Interviewer: A tryptophan sits on one strand of the target, a bacterial SnoaL-like domain protein, and the starting nanobody rests against it. Here are the sequences, each numbered sequentially, not by an antibody scheme.

Target: MTPDDFMRRYEAATNAHDLAGTLELIAEDAVYLFSDRTSHIGKPAIKNALAANFASIRNETYAISGLRWLAASEAVAVCIYEFRWSGEINGEAASGSGRGTSVLRRDDGHWLVAHEHLSSGGLE

Starting nanobody: QVQLVESGGGLVQPGGRLRLSCAASGFTIGDLFIQWYRQSPGTERELVAAIRARSGSTDYGDSVKGRFTISRDNAKTTVYLEMNSLKPEDTATYYCSAAFGIFAYWGRGTQVTVSS

The predicted pose of the binder on its target:
């Protein structure tokens, strides 16, 4: 599995609101920084945050675009990207966008997200 | 539809004041994190002010600290930017952003022009 293939898998799990599948792609010691400036340190905290986000929106479409690799090795890969989402919040149509940075680490032959930093960068 | 609408921009003389509003519609989400950004042609977008709605915690860009105040009307989900002692350098399109978790919403912007 390449870092590109990993990011597509991550996108698909997010799109499906597959919490268990998404968590399998995240390192135990990962750090997530969300667009709302909240910090989620470690997989249990990240699980709670992702569960809340998946629960807040129905029929979500989530897509990553403009994926660009800043560094890549056999052990670590770093990318930046834009993301877009749409769906329903409290029965009302909603959509938005942002920018992300992801740091991937290879543990025992498996790529995992070690860090994700999201911000409000919608330039559409 | 969930959206943000900025208003209150316009033309003002140096030393003047304006109040910008950012009105959210379709929002029933809990703790919002609201930011004002500005951008002049040919420049990078600059953070102006931010407020965390639940705690009331605020932050300001260095260039506006002491002159601008961000506040929120929790009952109406409206955020205000009070702009005092306006300078020609404050001329820009001002954008409102609201975030919850990974989700962020942007308004279309409102123009502020400070000119004599």
């Amino acid at each position: 599995m390449t870092p590109d293939d990993f990011m597509r898998r991550y996108e698909a799990a997010t799109n499906a609101h597959d919490l268990a599948g998404t968590l399998e792609l995240i390192a135990e010691d990962a750090v997530y920084l969300f667009s709302d400036r909240t910090s989620h340190i470690g997989k249990p905290a990240i699980k709670n945050a992702l569960a809340a986000n998946f629960a807040s929106i129905r029929n979500e479409t989530y897509a990553i675009s403009g994926l660009r690799w800043l560094a890549a090795s056999e052990a670590v890969a770093v990318c930046i990207y834009e993301f877009r989402w749409s769906g329903e919040i409290n029965g009302e149509a909603a959509s938005g966008s942002g920018r992300g940075t992801s740091v991937l680490r290879r543990d025992d032959g498996h790529w995992l997200v070690a860090h994700e930093h999201l911000s409000s960068g919608g330039l559409e | 539809q969930v959206q943000l609408v900025e208003s209150g921009g316009g033309l003002v003389q140096p030393g003047g004041r304006l109040r910008l509003s950012c009105a959210a519609s379709g929002f029933t989400i809990g703790d919002l994190f609201i930011q004002w950004y500005r951008q002049s042609p040919g420049t990078e977008r600059e953070l102006v002010a931010a407020i965390r709605a639940r705690s009331g915690s605020t932050d300001y860009g260095d260039s506006v600290k002491g002159r601008f105040t961000i506040s929120r009307d929790n009952a109406k989900t409206t955020v205000y930017l009070e702009m005092n002692s306006l300078k020609p350098e404050d001329t820009a399109t001002y954008y409102c952003s609201a975030a919850f978790g990974i989700f962020a919403y942007w308004g279309r912007g409102t123009q502020v022009t400070v000119s004599s």

Designer: That is the target's Trp85, which the binder reaches through CDR3. Every structure and binding effect here is computed, not measured.

Interviewer: The first candidate is G26H+Y105T. Binder Gly26, in CDR1, has no stable contact, while Tyr105, in CDR3, lies against target Trp85. Would binding be unaffected?

Designer: No, predicted binding rises, making this the current lead. His26 grazes target Ile89, Asn90 and Glu92, and Thr105 hydrogen-bonds to the backbone of target Ser95. That bond may help, but the two edits' effects can't be separated.

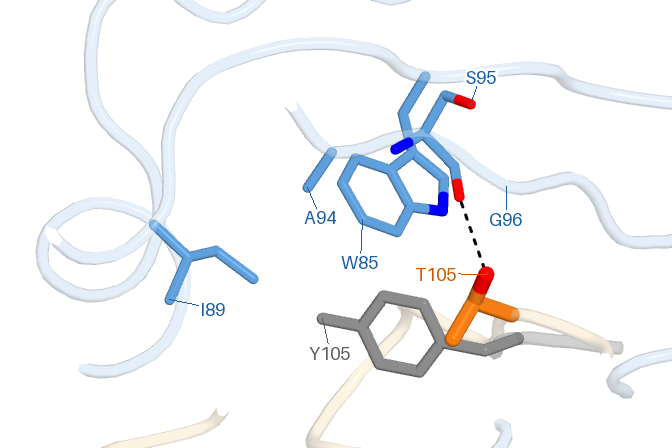
Y105T beside target Trp85 and Ser95, with the old side chain gray, the new one orange and target residues blue. Only one of the repeated predictions is pictured each time, with dashes for its possible hydrogen bonds; the discussion ignores those that don't recur across predictions.

Interviewer: Gly101, in CDR3, forms backbone hydrogen bonds with target Ser35 and Asp36. Is G101L predicted to bind more strongly?

Designer: Yes, it appears to, and it becomes the current lead. Leucine keeps those bonds and adds packing against target Phe34, Ala49, Ala52 and Asn53. It probably fills a largely nonpolar space that glycine leaves empty.

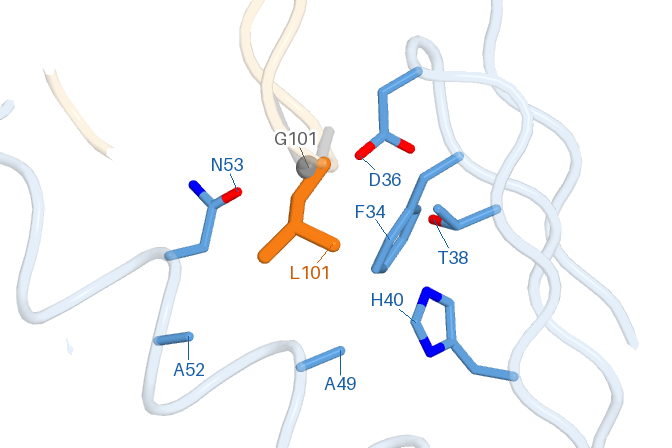
G101L among target Phe34, Ala49, Ala52 and Asn53.

Interviewer: Phe27, in CDR1, touches target Trp85 and Ile89, and Ala99, in CDR3, touches target Ser35 and Asp36. Any binding penalty from F27W+A99P?

Designer: Yes, a large predicted one, with no reliable binding arrangement. Tryptophan may be too bulky, or proline may distort the loop; either could be responsible.

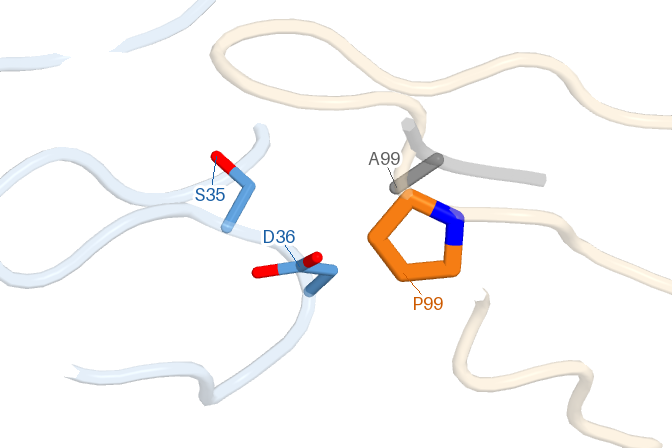
A99P beside target Ser35 and Asp36.

Interviewer: Phe103, in CDR3, sits against target Asn53, Ile57, Glu60 and Trp85. How would F103N change the interaction?

Designer: It is expected to strengthen it, so the current lead takes this edit too. Asparagine hydrogen-bonds to Asn53 and Glu60 while still touching Ile57 and Trp85. Its amide likely satisfies polar groups that a phenyl ring can only cover.

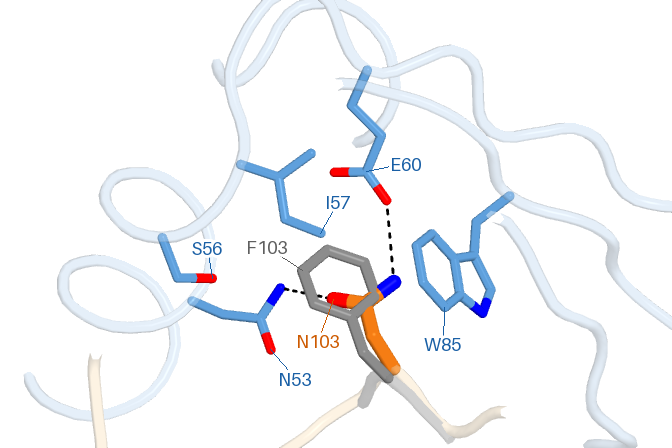
F103N among target Asn53, Ile57, Glu60 and Trp85.

Interviewer: Leu101 occupies the space by target Phe34 and Ala49. What does L101R do to binding?

Designer: It weakens predicted binding sharply, and the model can't place the binder with confidence. A long, charged side chain presumably fits poorly in that nonpolar space.

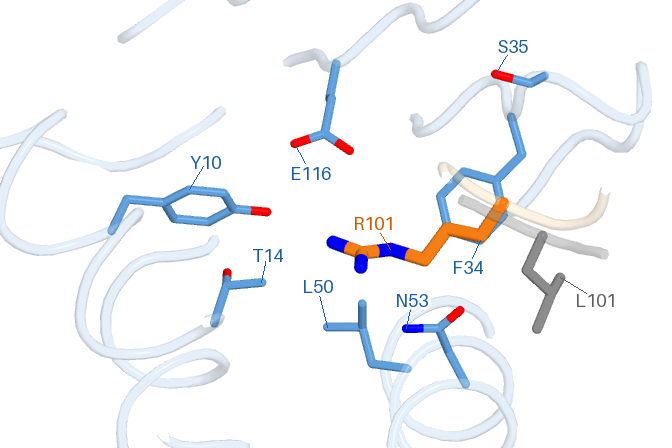
L101R with target Phe34, Leu50 and Asn53.

Interviewer: Phe33, in CDR1, leans on target Asp36 and Arg37. If I can only afford improvements, does F33L qualify?

Designer: It doesn't; predicted binding is flat, so the current lead stays. Leucine touches the same two residues, suggesting that the aromatic ring is dispensable.

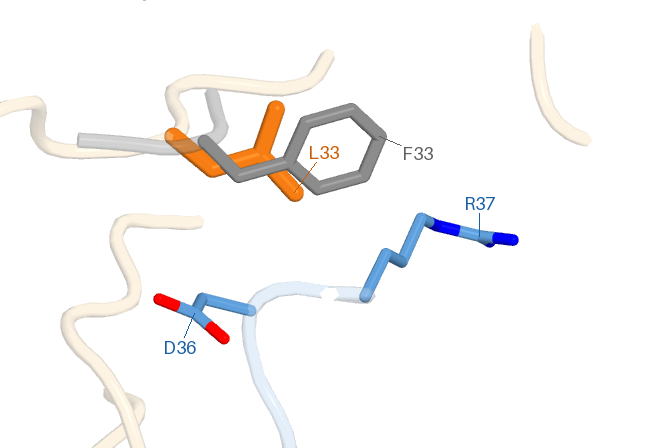
F33L beside target Asp36 and Arg37.

Interviewer: Phe27 meets target Trp85 and Ile89, and Leu101 meets target Phe34, Ala49, Ala52 and Asn53. Would F27I+L101I leave binding unaffected?

Designer: No, modelled binding drops. Ile101 retains leucine's contacts, but Ile27 loses Trp85. Binder Arg52 also loses its hydrogen bond to target Asp36 and sits near the like charge of target Arg37. Branching close to the backbone may shift the loops, though neither edit can be singled out.

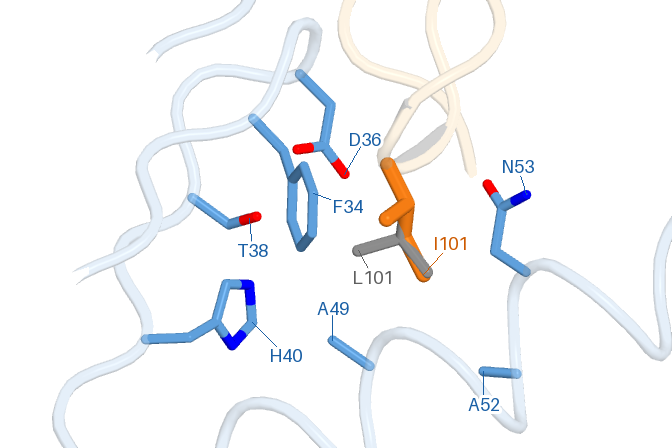
L101I among target Phe34, Ala49, Ala52 and Asn53.

Interviewer: Ile29, in CDR1, contacts target Ser56 and Ile89. Is I29V predicted to bind more strongly?

Designer: No, it appears comparable and isn't kept. The shorter valine still reaches Ser56 but loses Ile89, so that contact seems to contribute little.

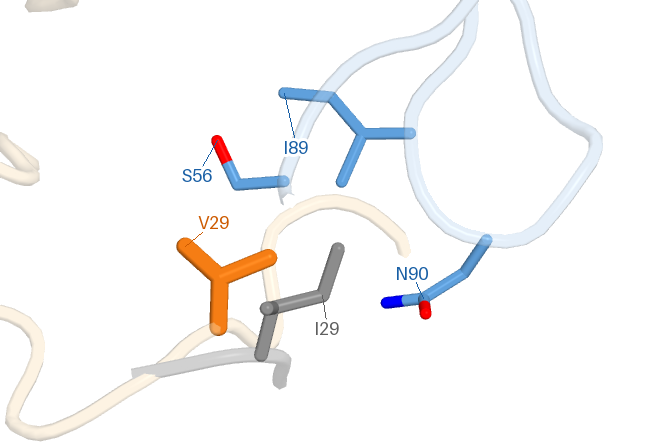
I29V near target Ser56, Ile89 and Asn90.

Interviewer: Leu101 also holds the backbone bonds to target Ser35 and Asp36. Any binding penalty from L101D?

Designer: Yes, a heavy one in the prediction, with no dependable placement. Burying a carboxylate is costly, and target Asp36 could repel it. With arginine also faring badly, this position seems to reject either charge.

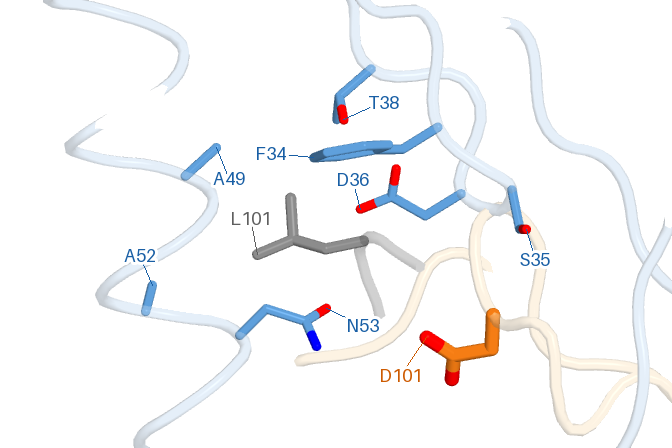
L101D laid onto the earlier design's pose, near target Phe34, Asp36 and Ala49.

Interviewer: How would I29T change the interaction, given Ile29's contacts with target Ser56 and Ile89?

Designer: It likely wouldn't change predicted binding, and the current lead stands. Threonine gives up both contacts and only brushes target Asn90, so this position looks peripheral.

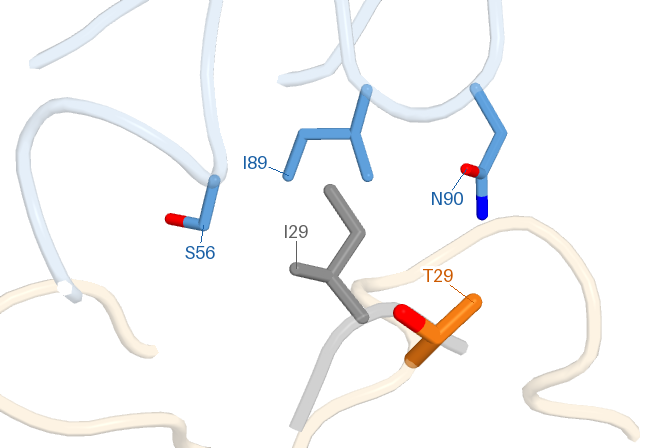
I29T near target Ser56, Ile89 and Asn90.

Interviewer: In CDR1, binder Thr28 hydrogen-bonds to target Asn90, and binder Gln35 to target Arg37. What does T28S+Q35Y do to binding?

Designer: It weakens computed binding greatly. Ser28 makes no lasting contact. Tyr35 lies against Asp36 and Arg37, hydrogen-bonding to the Asp36 backbone instead, while binder Phe27 loses its target contacts. The lost bonds or tyrosine's bulk could be responsible, and the blame can't be divided.

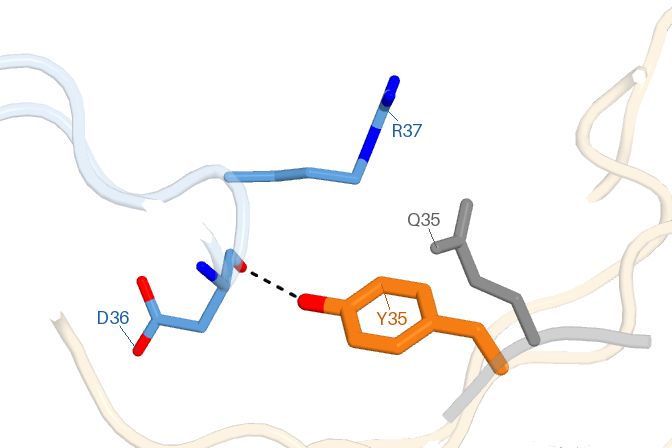
Q35Y beside target Asp36 and Arg37.

Interviewer: Ala104, in CDR3, touches target Ser120 and bonds through its backbone to Trp85. Does A104W qualify as an improvement?

Designer: It doesn't; predicted binding falls steeply. Tryptophan packs against target Trp85 and Ile89, but both of alanine's interactions vanish and neighboring contacts rearrange. The ring probably forces the loop out of position.

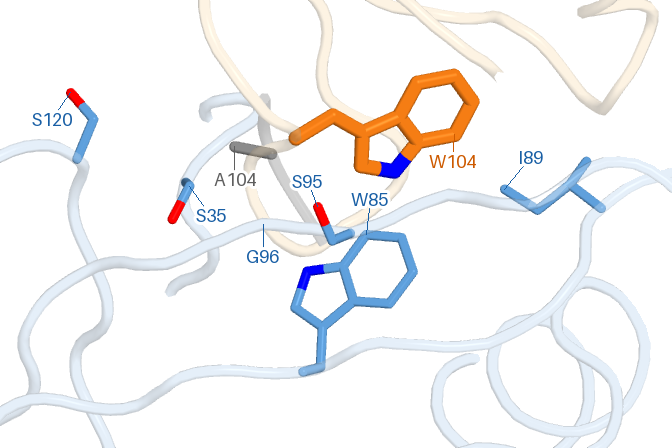
A104W among target Trp85, Ile89 and Ser120.

Interviewer: Ile102, in CDR3, nestles among target Phe34, Asn53, Phe83 and Leu118, with backbone bonds to Ser35 and Asn53. Would I102G leave binding unaffected?

Designer: No, predicted binding drops drastically, and no convincing complex emerges. Glycine likely empties a hydrophobic pocket and loosens the loop.

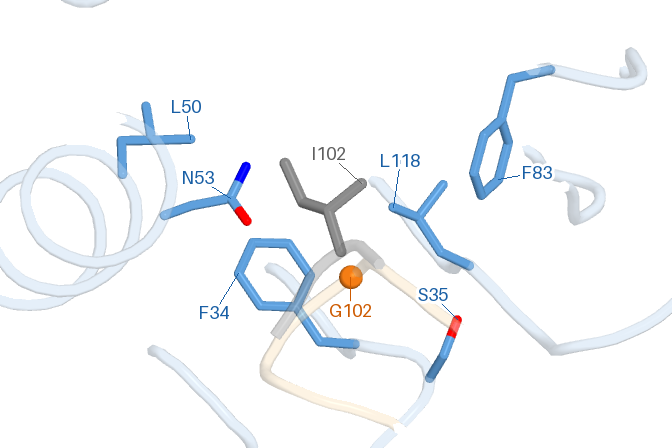
I102G among target Phe34, Asn53, Phe83 and Leu118.

Interviewer: Is F27M, replacing the ring against target Trp85 and Ile89, predicted to bind more strongly?

Designer: No, it appears comparable and isn't carried forward. Methionine keeps Ile89 and loses Trp85. Losing that contact is apparently tolerable, so it alone is unlikely to explain the earlier drops.

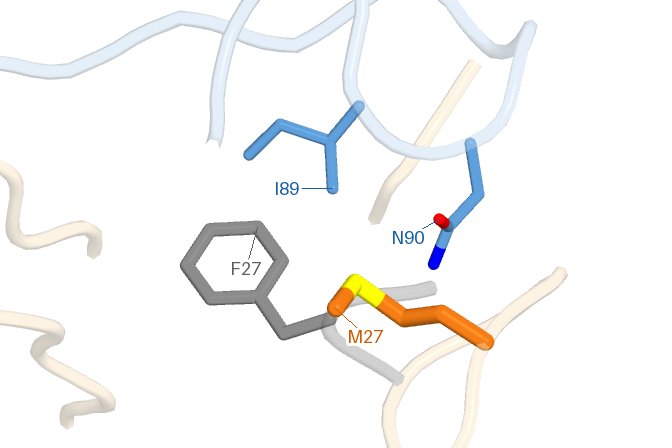
F27M near target Ile89 and Asn90, with the old binder laid onto the new pose.

Interviewer: Thr105 hydrogen-bonds to the backbone of target Ser95. Any binding penalty from T105D?

Designer: Yes, a severe predicted penalty, and the binder's position becomes uncertain. Both tyrosine and threonine are accommodated here, so charge is the likelier problem than size.

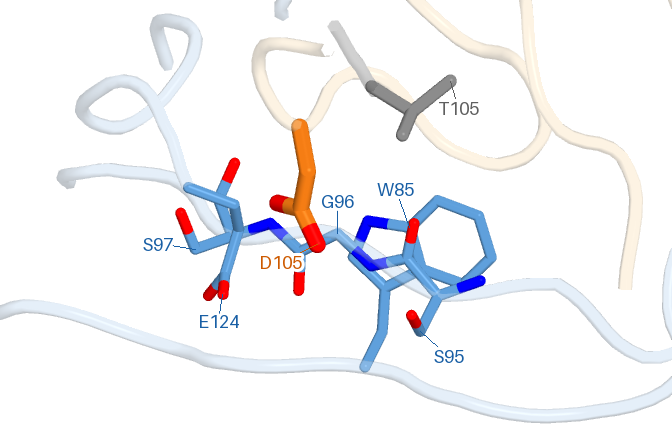
T105D laid onto the earlier design's pose, near target Trp85, Ser95 and Glu124.

Interviewer: How would A104L change the interaction, where alanine meets target Trp85 and Ser120?

Designer: It is predicted to weaken it greatly. Leucine touches Trp85 but, like tryptophan, loses the backbone bond and the Ser120 contact. There seems to be room only for something small.

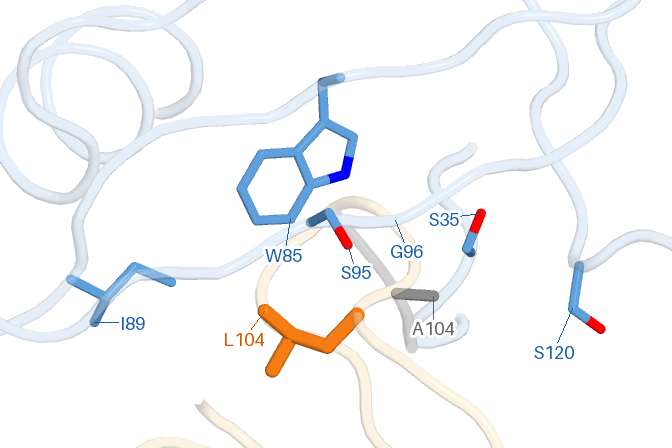
A104L among target Trp85, Ile89 and Ser120.

Interviewer: Which design comes out best overall?

Designer: The one carrying G26H+Y105T+G101L+F103N. Its predicted binding is far better than the starting nanobody's, and its interface is modelled with confidence.

Best design: QVQLVESGGGLVQPGGRLRLSCAASHFTIGDLFIQWYRQSPGTERELVAAIRARSGSTDYGDSVKGRFTISRDNAKTTVYLEMNSLKPEDTATYYCSAAFLINATWGRGTQVTVSS

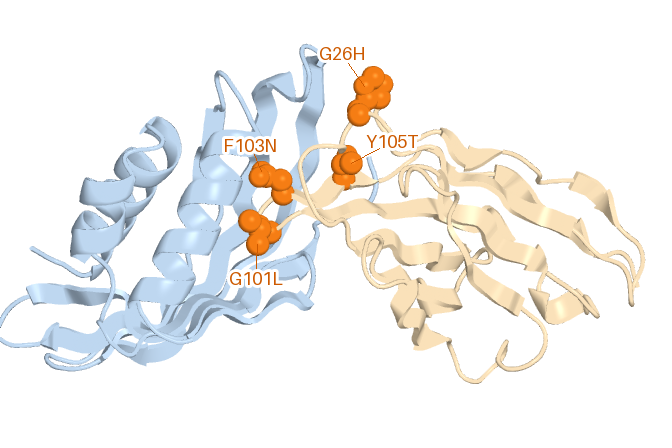
The whole final complex, with the target pale blue, the binder pale orange and side chains that differ from the start as orange spheres.

Interviewer: What does this target want from a binder?

Designer: The predictions favor an interface carried by CDR3. They favor leucine at 101, with its backbone paired to target Ser35 and Asp36, and a hydrophobic side chain at 102 against target Phe34, Phe83 and Leu118. Position 103 does best with an amide for target Asn53 and Glu60, position 104 with a small residue beside Trp85, and position 105 with an uncharged one such as threonine.

CDR1 is more forgiving, accepting methionine at 27, valine or threonine at 29 and leucine at 33, though keeping Thr28 and Gln35 looks prudent. The predictions argue against charge at 101, aspartate at 105, an emptied pocket at 102 and bulk at 104.